# Mutating a nanobody against a DinB-like domain-containing protein

Target, a DinB-like domain-containing protein: MLDIVNEIRKAFNGDAWHGNHVMQTLNNVQPENAFKHFSQNAHSIAEIALHLTSWTEEVSSRLSGNLAVEPEMGDWPAVSEKSPQAWEKIIFNFKIANEELIRLCENIKPNQWNDATKDERNDLGTGVTNAELLNGLIQHHAYHSGQIAILSKF

Starting nanobody, numbered sequentially along the chain: QWQLVESGGGLVQAGGSLRLSCTASGFTISSYDLGWYRQTAGNEREWVAWIGILGATIYADSVKGRFTISRDNAKNTVYLQMNSLKPEDTAVYYCAALRWNKDTGYIEDYWGQGTPVTVSS

Predicted complex (target, then binder):
């Protein structure tokens, strides 16, 4: 087992799944604040959480060997239902998406981490490596976790 | 038309096992997250187990290690295998199918009518 998998586990410092730092941030959000828009062009915390889930699912698809595409759930899924129960379900969807990602990462052989993903958006038909893709997602999670933490204080 | 029907409940001694089934009709479960909830008299319904479209699972701490959720999309059915049952597991068990509608922003949800489980000491 290589340093990349251990670094992923350390970066999330997880229990049963390796997104505890992001999960701590989400769990600290008061449900009534999750759906607020704090500026005219800013996303709510709930929209950011769904955006994170959407891209986590797309990264899992690419790590499984599928062609890089826009996430099936959309880049920024719509949010109209704004109840505490909806917030609970958004959190559960994120938990599930990260659990699936961790399962996939644990099954990637060390020599497969340098394999290129399939991406027809360039002339060569290849994307970044599996390692670069996962590292990009980790950074994306960290960026939005900080965003959520700031928004949750208003 | 759209139904979830639970089965497999009943009376069992502590330490025993039961397997609950929940079969959908009028829709297919393949695009839904699926869950089991339970409710005791006078209390709110509590989440027990959840399984995503791709098969990843999460469990409430009170059942982790004892209960296993699974789905069989070909049979349009979700299962809850309950092992090492305790008297505090006594409840009415409900299955649910839920999906976030990305276009409308509302949750599409369907609930069964429940199947009672009694665990005697």
């Amino acid at each position: 087992m290589l340093d990349i998998v251990n670094e992923i586990r350390k970066a999330f410092n997880g229990d049963a799944w390796h997104g505890n730092h992001v999960m701590q941030t989400l769990n600290n959000v008061q449900p009534e604040n999750a759906f607020k828009h704090f500026s005219q062009n800013a996303h709510s915390i709930a929209e950011i959480a769904l955006h994170l889930t959407s891209w986590t699912e797309e990264v899992s698809s690419r790590l499984s060997g599928n062609l890089a595409v826009e996430p099936e759930m959309g880049d920024w899924p719509a949010v109209s239902e704004k109840s505490p129960q909806a917030w609970e379900k958004i959190i559960f969807n994120f938990k599930i998406a990260n659990e699936e990602l961790i399962r996939l990462c644990e099954n990637i052989k060390p020599n497969q981490w340098n394999d290129a993903t399939k991406d027809e958006r360039n002339d060569l038909g290849t994307g970044v490596t599996n390692a670069e893709l996962l590292n990009g997602l980790i950074q994306h999670h960290a960026y939005h976790s900080g965003q959520i933490a700031i928004l949750s204080k208003f | 038309q759209w139904q979830l029907v639970e089965s497999g409940g009943g009376l069992v001694q502590a330490g025993g096992s039961l397997r609950l089934s929940c079969t959908a009709s009028g829709f297919t479960i393949s695009s839904y997250d699926l869950g089991w909830y339970r409710q005791t008299a006078g209390n709110e319904r509590e989440w027990v187990a959840w399984i995503g479209i791709l098969g990843a699972t999460i469990y409430a701490d009170s059942v982790k290690g004892r209960f296993t959720i699974s789905r069989d999309n070909a049979k349009n059915t979700v299962y809850l295998q309950m092992n090492s049952l305790k008297p505090e597991d006594t409840a009415v068990y409900y299955c649910a199918a839920l999906r976030w509608n990305k276009d409308t922003g509302y949750i599409e949800d369907y609930w069964g009518q429940g199947t009672p489980v009694t665990v005697s000491s």

All structures and binding changes described here were computed, not measured in the lab.

## 1. G105N

The first mutation replaced G105 in the nanobody's CDR3, whose backbone hydrogen-bonded to the backbone of target S80 and E81. By the model, the variant was less likely to bind, so the starting design remained the baseline. No reliable pose emerged. Close backbone pairing may have depended on glycine's small size or its freedom to bend.

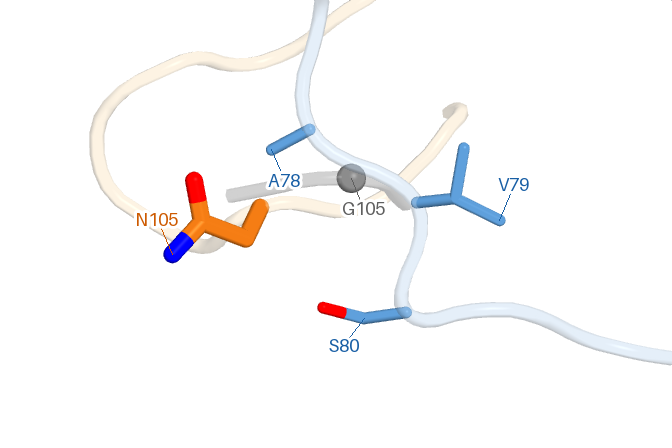
G105N laid onto the baseline pose, with the old residue in gray, the new in orange and target A78, V79 and S80 in blue. Here and below, any dashes link polar atoms that lie close in one sampled model; the text follows the consensus of the predictions, so the two can differ.

## 2. T57S

T57S removed a methyl group from a CDR2 residue that only grazed target I96. The mutation was predicted to stabilize the complex, and the variant became the baseline. S57 stayed just as marginal, while nanobody W50 gained packing against target K89. The local contacts did not explain the gain, which may have been indirect.

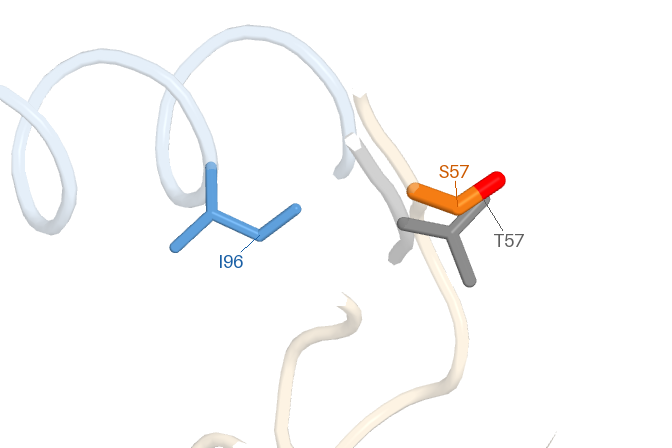
T57S beside target I96.

## 3. L98Y

In CDR3, L98 rested against target K89. With tyrosine there, the model found the nanobody more likely to bind, and L98Y was carried forward. Y98 packed against the same lysine, perhaps offering its long side chain a broader surface to lie on.

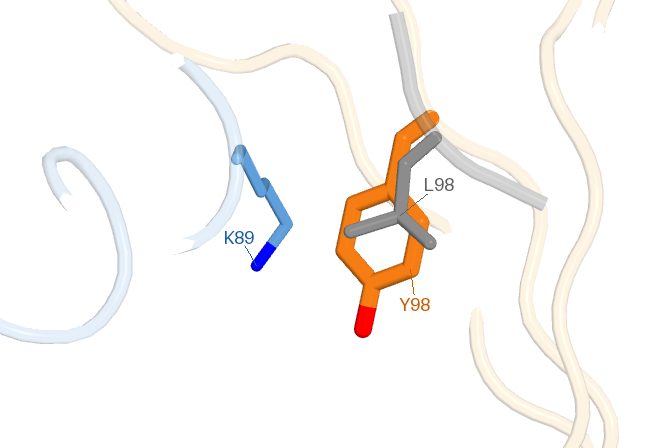
L98Y beside target K89.

## 4. Y98E

Y98E exchanged the ring lying against target K89 for an acidic side chain. This was predicted to destabilize the complex severely, and the baseline kept Y98. The variant could not be placed with confidence. A nearby lysine evidently did not guarantee a useful salt bridge, and the position may have needed nonpolar packing more than an opposite charge.

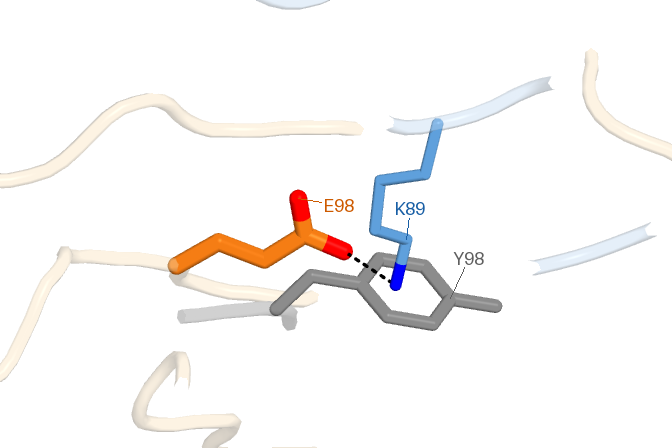
Y98E beside target K89.

## 5. G55D

G55 in CDR2, which only brushed target R103 in the baseline, became aspartate. The variant was far less likely to bind, by the model, and was dropped. Without a dependable pose the cause stayed uncertain. The loop may have required glycine's flexibility, or the added charge may have been repelled by target E99 and E100.

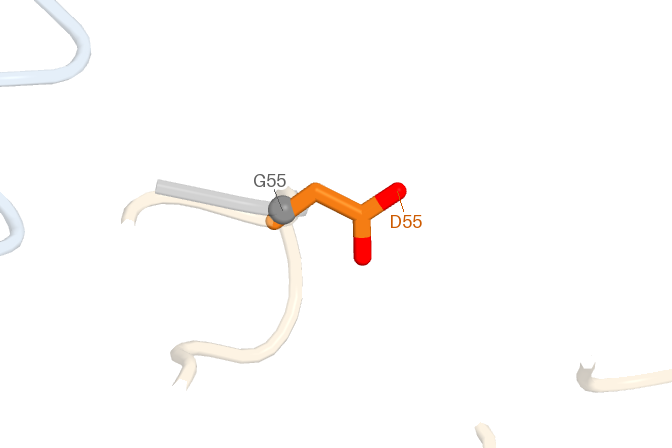
G55D laid onto the baseline pose, with no target residue close enough to draw.

## 6. G105N

G105N was made again, now on a baseline carrying T57S+L98Y, where G105 still paired with the backbone of target S80 and E81. A large destabilization was predicted, and glycine stayed. N105 lost that pairing and lay against target A78, while nanobody W100 lost its hydrogen bond to A78 and its packing with target A86. Adding a side chain seemed to unseat neighboring parts of CDR3 as well.

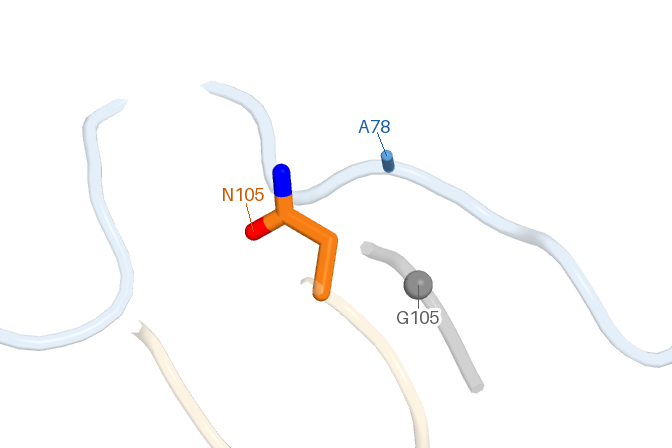
G105N near target A78, with the baseline nanobody laid onto the variant's pose.

## 7. I107W

Tryptophan replaced I107, a CDR3 residue that touched target E81, A86 and K89 and made a backbone hydrogen bond to E81. The model judged this variant more likely to bind, making it the new baseline. W107 kept those contacts, reached target I90 and N93, and hydrogen-bonded to the backbone of A86. The larger ring probably covered the helix more fully, outweighing the loss of contact between nanobody W100 and A86.

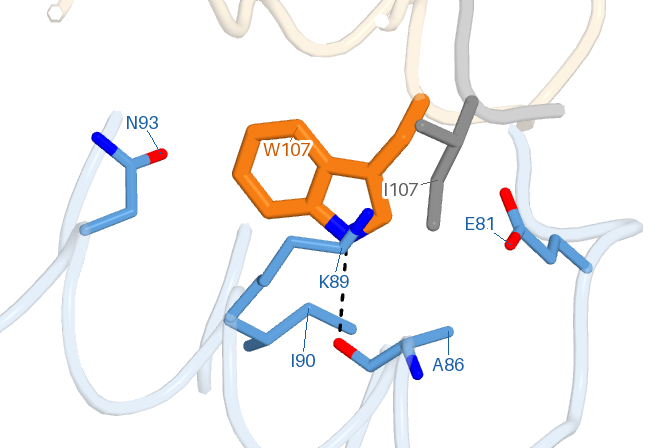
I107W among target E81, A86, K89, I90 and N93.

## 8. Y106Q

Y106Q altered the CDR3 residue that lay across target S80 and E81. It was predicted to destabilize the complex and was not kept. Q106 merely skimmed S80, and nanobody W100 lost its contacts with target L50, A78 and V79. The rigid aromatic ring may have braced the loop in a way that flexible glutamine could not.

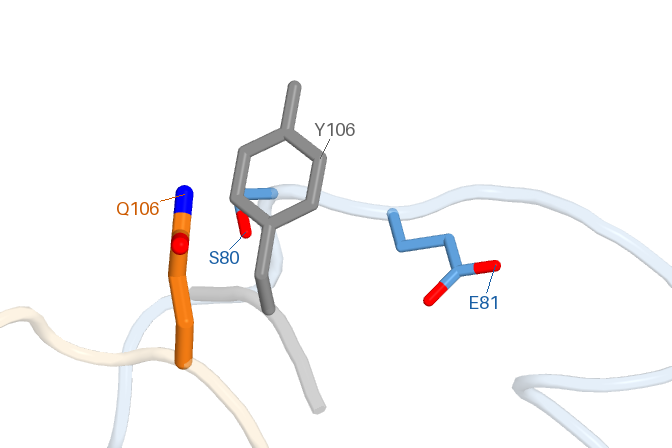
Y106Q beside target S80 and E81.

## 9. A56G

In CDR2, A56 nestled against target I96, E99 and E100. Trimming it to glycine made binding less likely in the model, so the baseline stood. G56 formed a backbone hydrogen bond to E100 but lost the packing, and nanobody G55 lost a hydrogen bond to target R103. Alanine's methyl group probably filled a small space against the helix and steadied the loop.

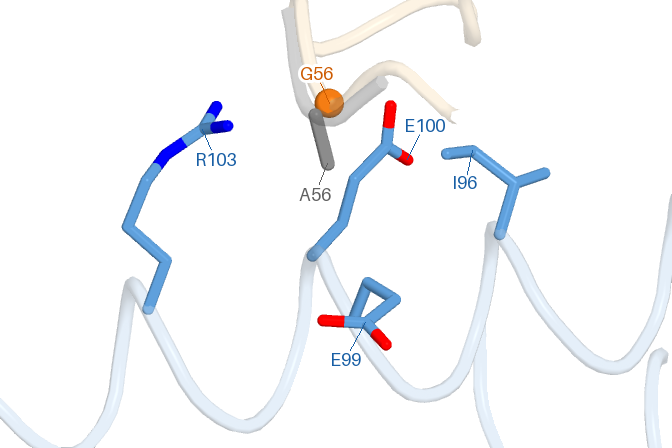
A56G with target I96, E99, E100 and R103.

## 10. G52Y+I53R+G55E

Three CDR2 residues changed together. G52 had lightly touched target I96 and E100, the I53 backbone had hydrogen-bonded to E100, and the G55 backbone to both E100 and R103. The combination was predicted to be strongly destabilizing and was discarded. It gave no trustworthy pose. Crowding at either glycine site, or an acid near E100, could have been responsible, but the effects could not be separated.

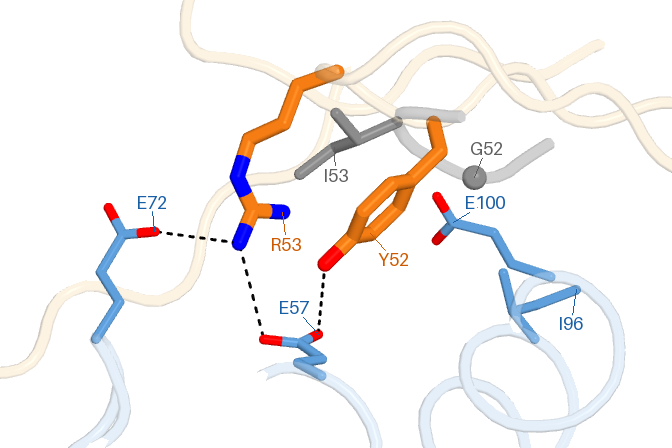
G52Y+I53R with target E57, E72, I96 and E100.

## 11. L54K+G55Y+I58G

Before these CDR2 mutations, L54 packed against and hydrogen-bonded to target E100, G55 bonded to E100 and R103, and I58 covered target F92, K95 and I96. By the model, binding became much less likely, and the baseline was unchanged. The variant's placement was too uncertain to read contacts from. Lost hydrophobic packing at nanobody position 58 and added bulk at 55 were both plausible causes, though neither was isolated.

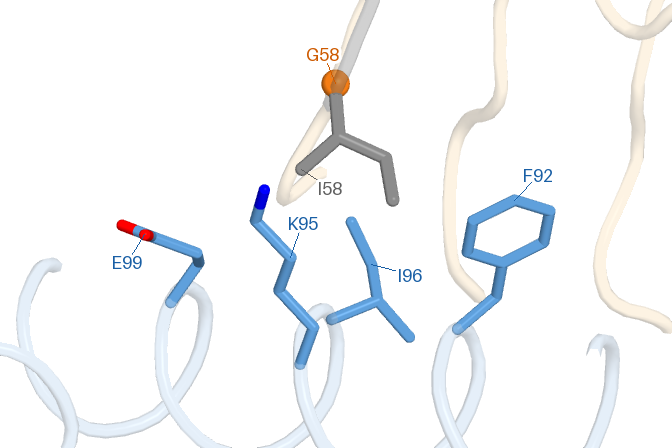
I58G laid onto the baseline pose, with target F92, K95, I96 and E99.

## 12. L34M+I53R+Y98L

This variant spanned all three CDRs. L34 had no consistent target contact, I53 made a backbone hydrogen bond to target E100, and Y98 lay against target K89. Together the mutations were predicted to stabilize the complex, and all three entered the baseline.

R53 kept the backbone bond and added a salt bridge to target E57. M34 still had no steady contact, L98 scarcely met K89, and nanobody W50 gained packing with target N93. The salt bridge was a plausible contributor, especially as leucine had earlier trailed tyrosine at position 98, but no variant tested I53R alone.

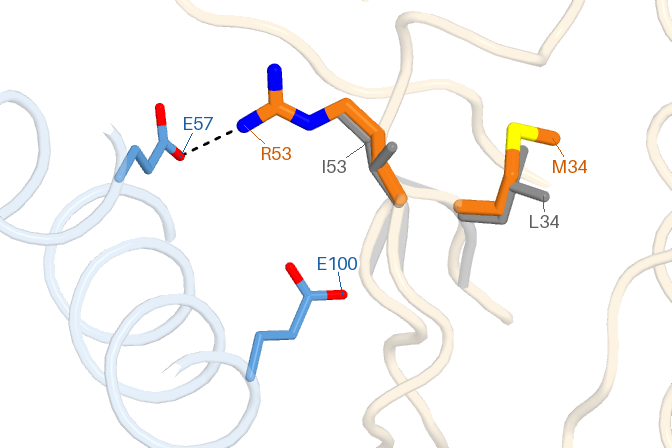
I53R+L34M with target E57 and E100.

## 13. L54A

L54A shortened a CDR2 residue that met target E100 through packing and a backbone hydrogen bond. The variant was about as likely to bind as the baseline, by the model, and leucine was retained. A54 preserved both interactions, suggesting that the outer part of the leucine added little.

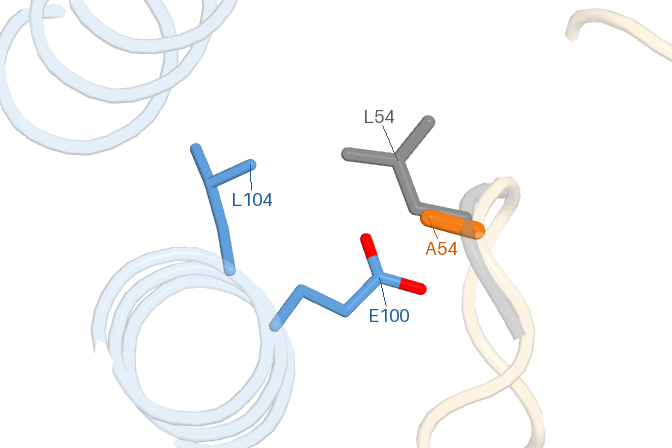
L54A with target E100 and L104.

## 14. G105L

Leucine was placed at nanobody G105, still paired with the backbone of target S80 and E81. The prediction was a sharply destabilized complex, so the mutation was set aside. L105 kept the S80 bond and touched target A78 but lost the E81 bond. Nanobody W50 also lost target K89, F92 and N93. Since polar and nonpolar replacements both fared poorly, the difficulty probably lay in having a side chain here.

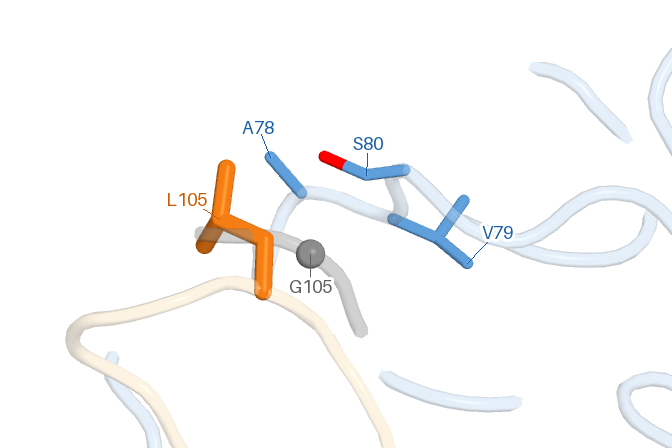
G105L with target A78, V79 and S80.

## 15. W50V+G105Y+W107R

In the baseline, nanobody W50 covered target K89, F92, N93 and I96, G105 paired with S80 and E81, and W107 touched E81, A86, K89, I90 and N93. Replacing all three left the nanobody far less likely to bind in the model, and none was kept.

V50 retained only F92 and I96, Y105 just grazed target A78, and R107 held only K89. The salt bridge from nanobody R53 disappeared too. Losing two broad rings along with the backbone pairing probably loosened both loops, though each mutation's share was unknown.

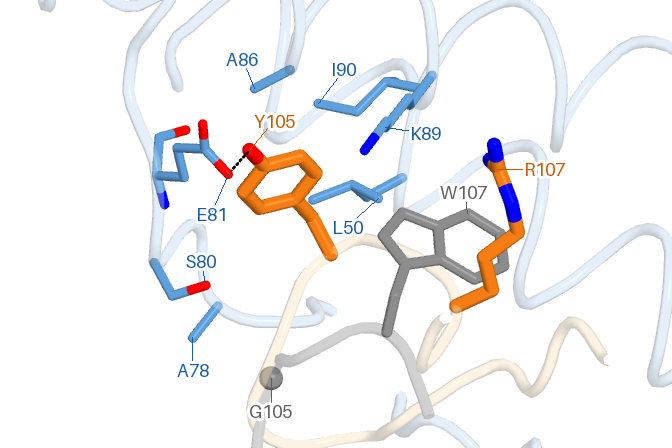
W107R+G105Y with target A78, S80, E81, A86, K89 and I90, with the baseline nanobody laid onto the variant's pose.

## 16. A56S+G105N+W107Y

Nanobody A56 sat against target I96, E99, E100 and R103, while G105 paired with the target loop and W107 bridged that loop and the helix. The three mutations were predicted to destabilize the complex greatly, leaving the baseline in place.

S56 gained hydrogen bonds to E100 and the E99 backbone. However, N105 traded its backbone pairing for contact with target A78, and Y107 touched only target L50 and N93. The new CDR2 bonds apparently could not offset the CDR3 losses, consistent with the earlier results for G105N alone.

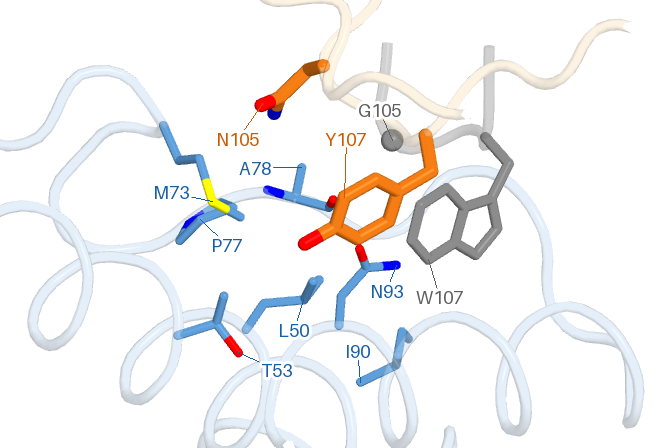
W107Y+G105N with target residues including L50, A78, I90 and N93.

## The best design and what the predictions favored

Variant 12 was the best overall. It differed from the start by L34M+I53R+T57S+I107W and was far more likely to bind, by the model, with a confidently predicted interface.

Final sequence: QWQLVESGGGLVQAGGSLRLSCTASGFTISSYDMGWYRQTAGNEREWVAWIGRLGASIYADSVKGRFTISRDNAKNTVYLQMNSLKPEDTAVYYCAALRWNKDTGYWEDYWGQGTPVTVSS

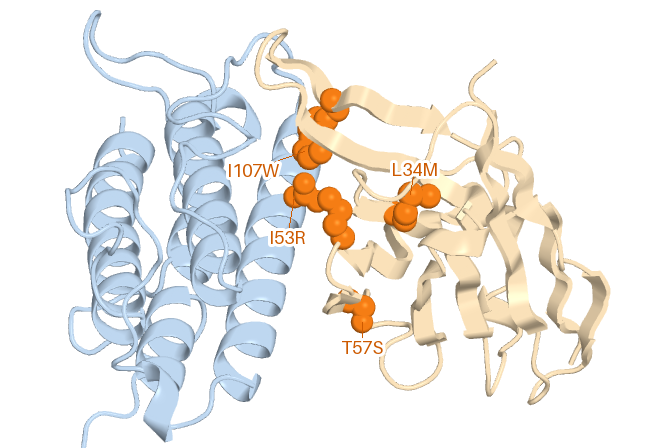
The final complex, with the target in pale blue, the nanobody in pale orange and side chains that differ from the start as orange spheres.

The predictions favored a binder that held both a target loop and the helix after it. At the loop, nanobody K102, T104 and G105 made backbone hydrogen bonds to target A78, S80 and E81, flanked by aromatic W100 and Y106. Along the helix, from target A86 to I96, large hydrophobic side chains supplied the packing: nanobody W47, W50, I58 and W107, where tryptophan outdid isoleucine.

Near target E100 and R103, the model preferred a compact CDR2 with glycine at 55, alanine at 56 and serine at 57, while 54 accepted leucine or alanine. Salt bridges joined nanobody R53 to target E57 and nanobody D109 to target K89, although neither was tested separately.

The predictions argued against replacing nanobody G105 or G55, removing the methyl group at 56, exchanging the ring at 106 for glutamine, or placing an acid at 55 or 98 simply because a basic target residue lay nearby.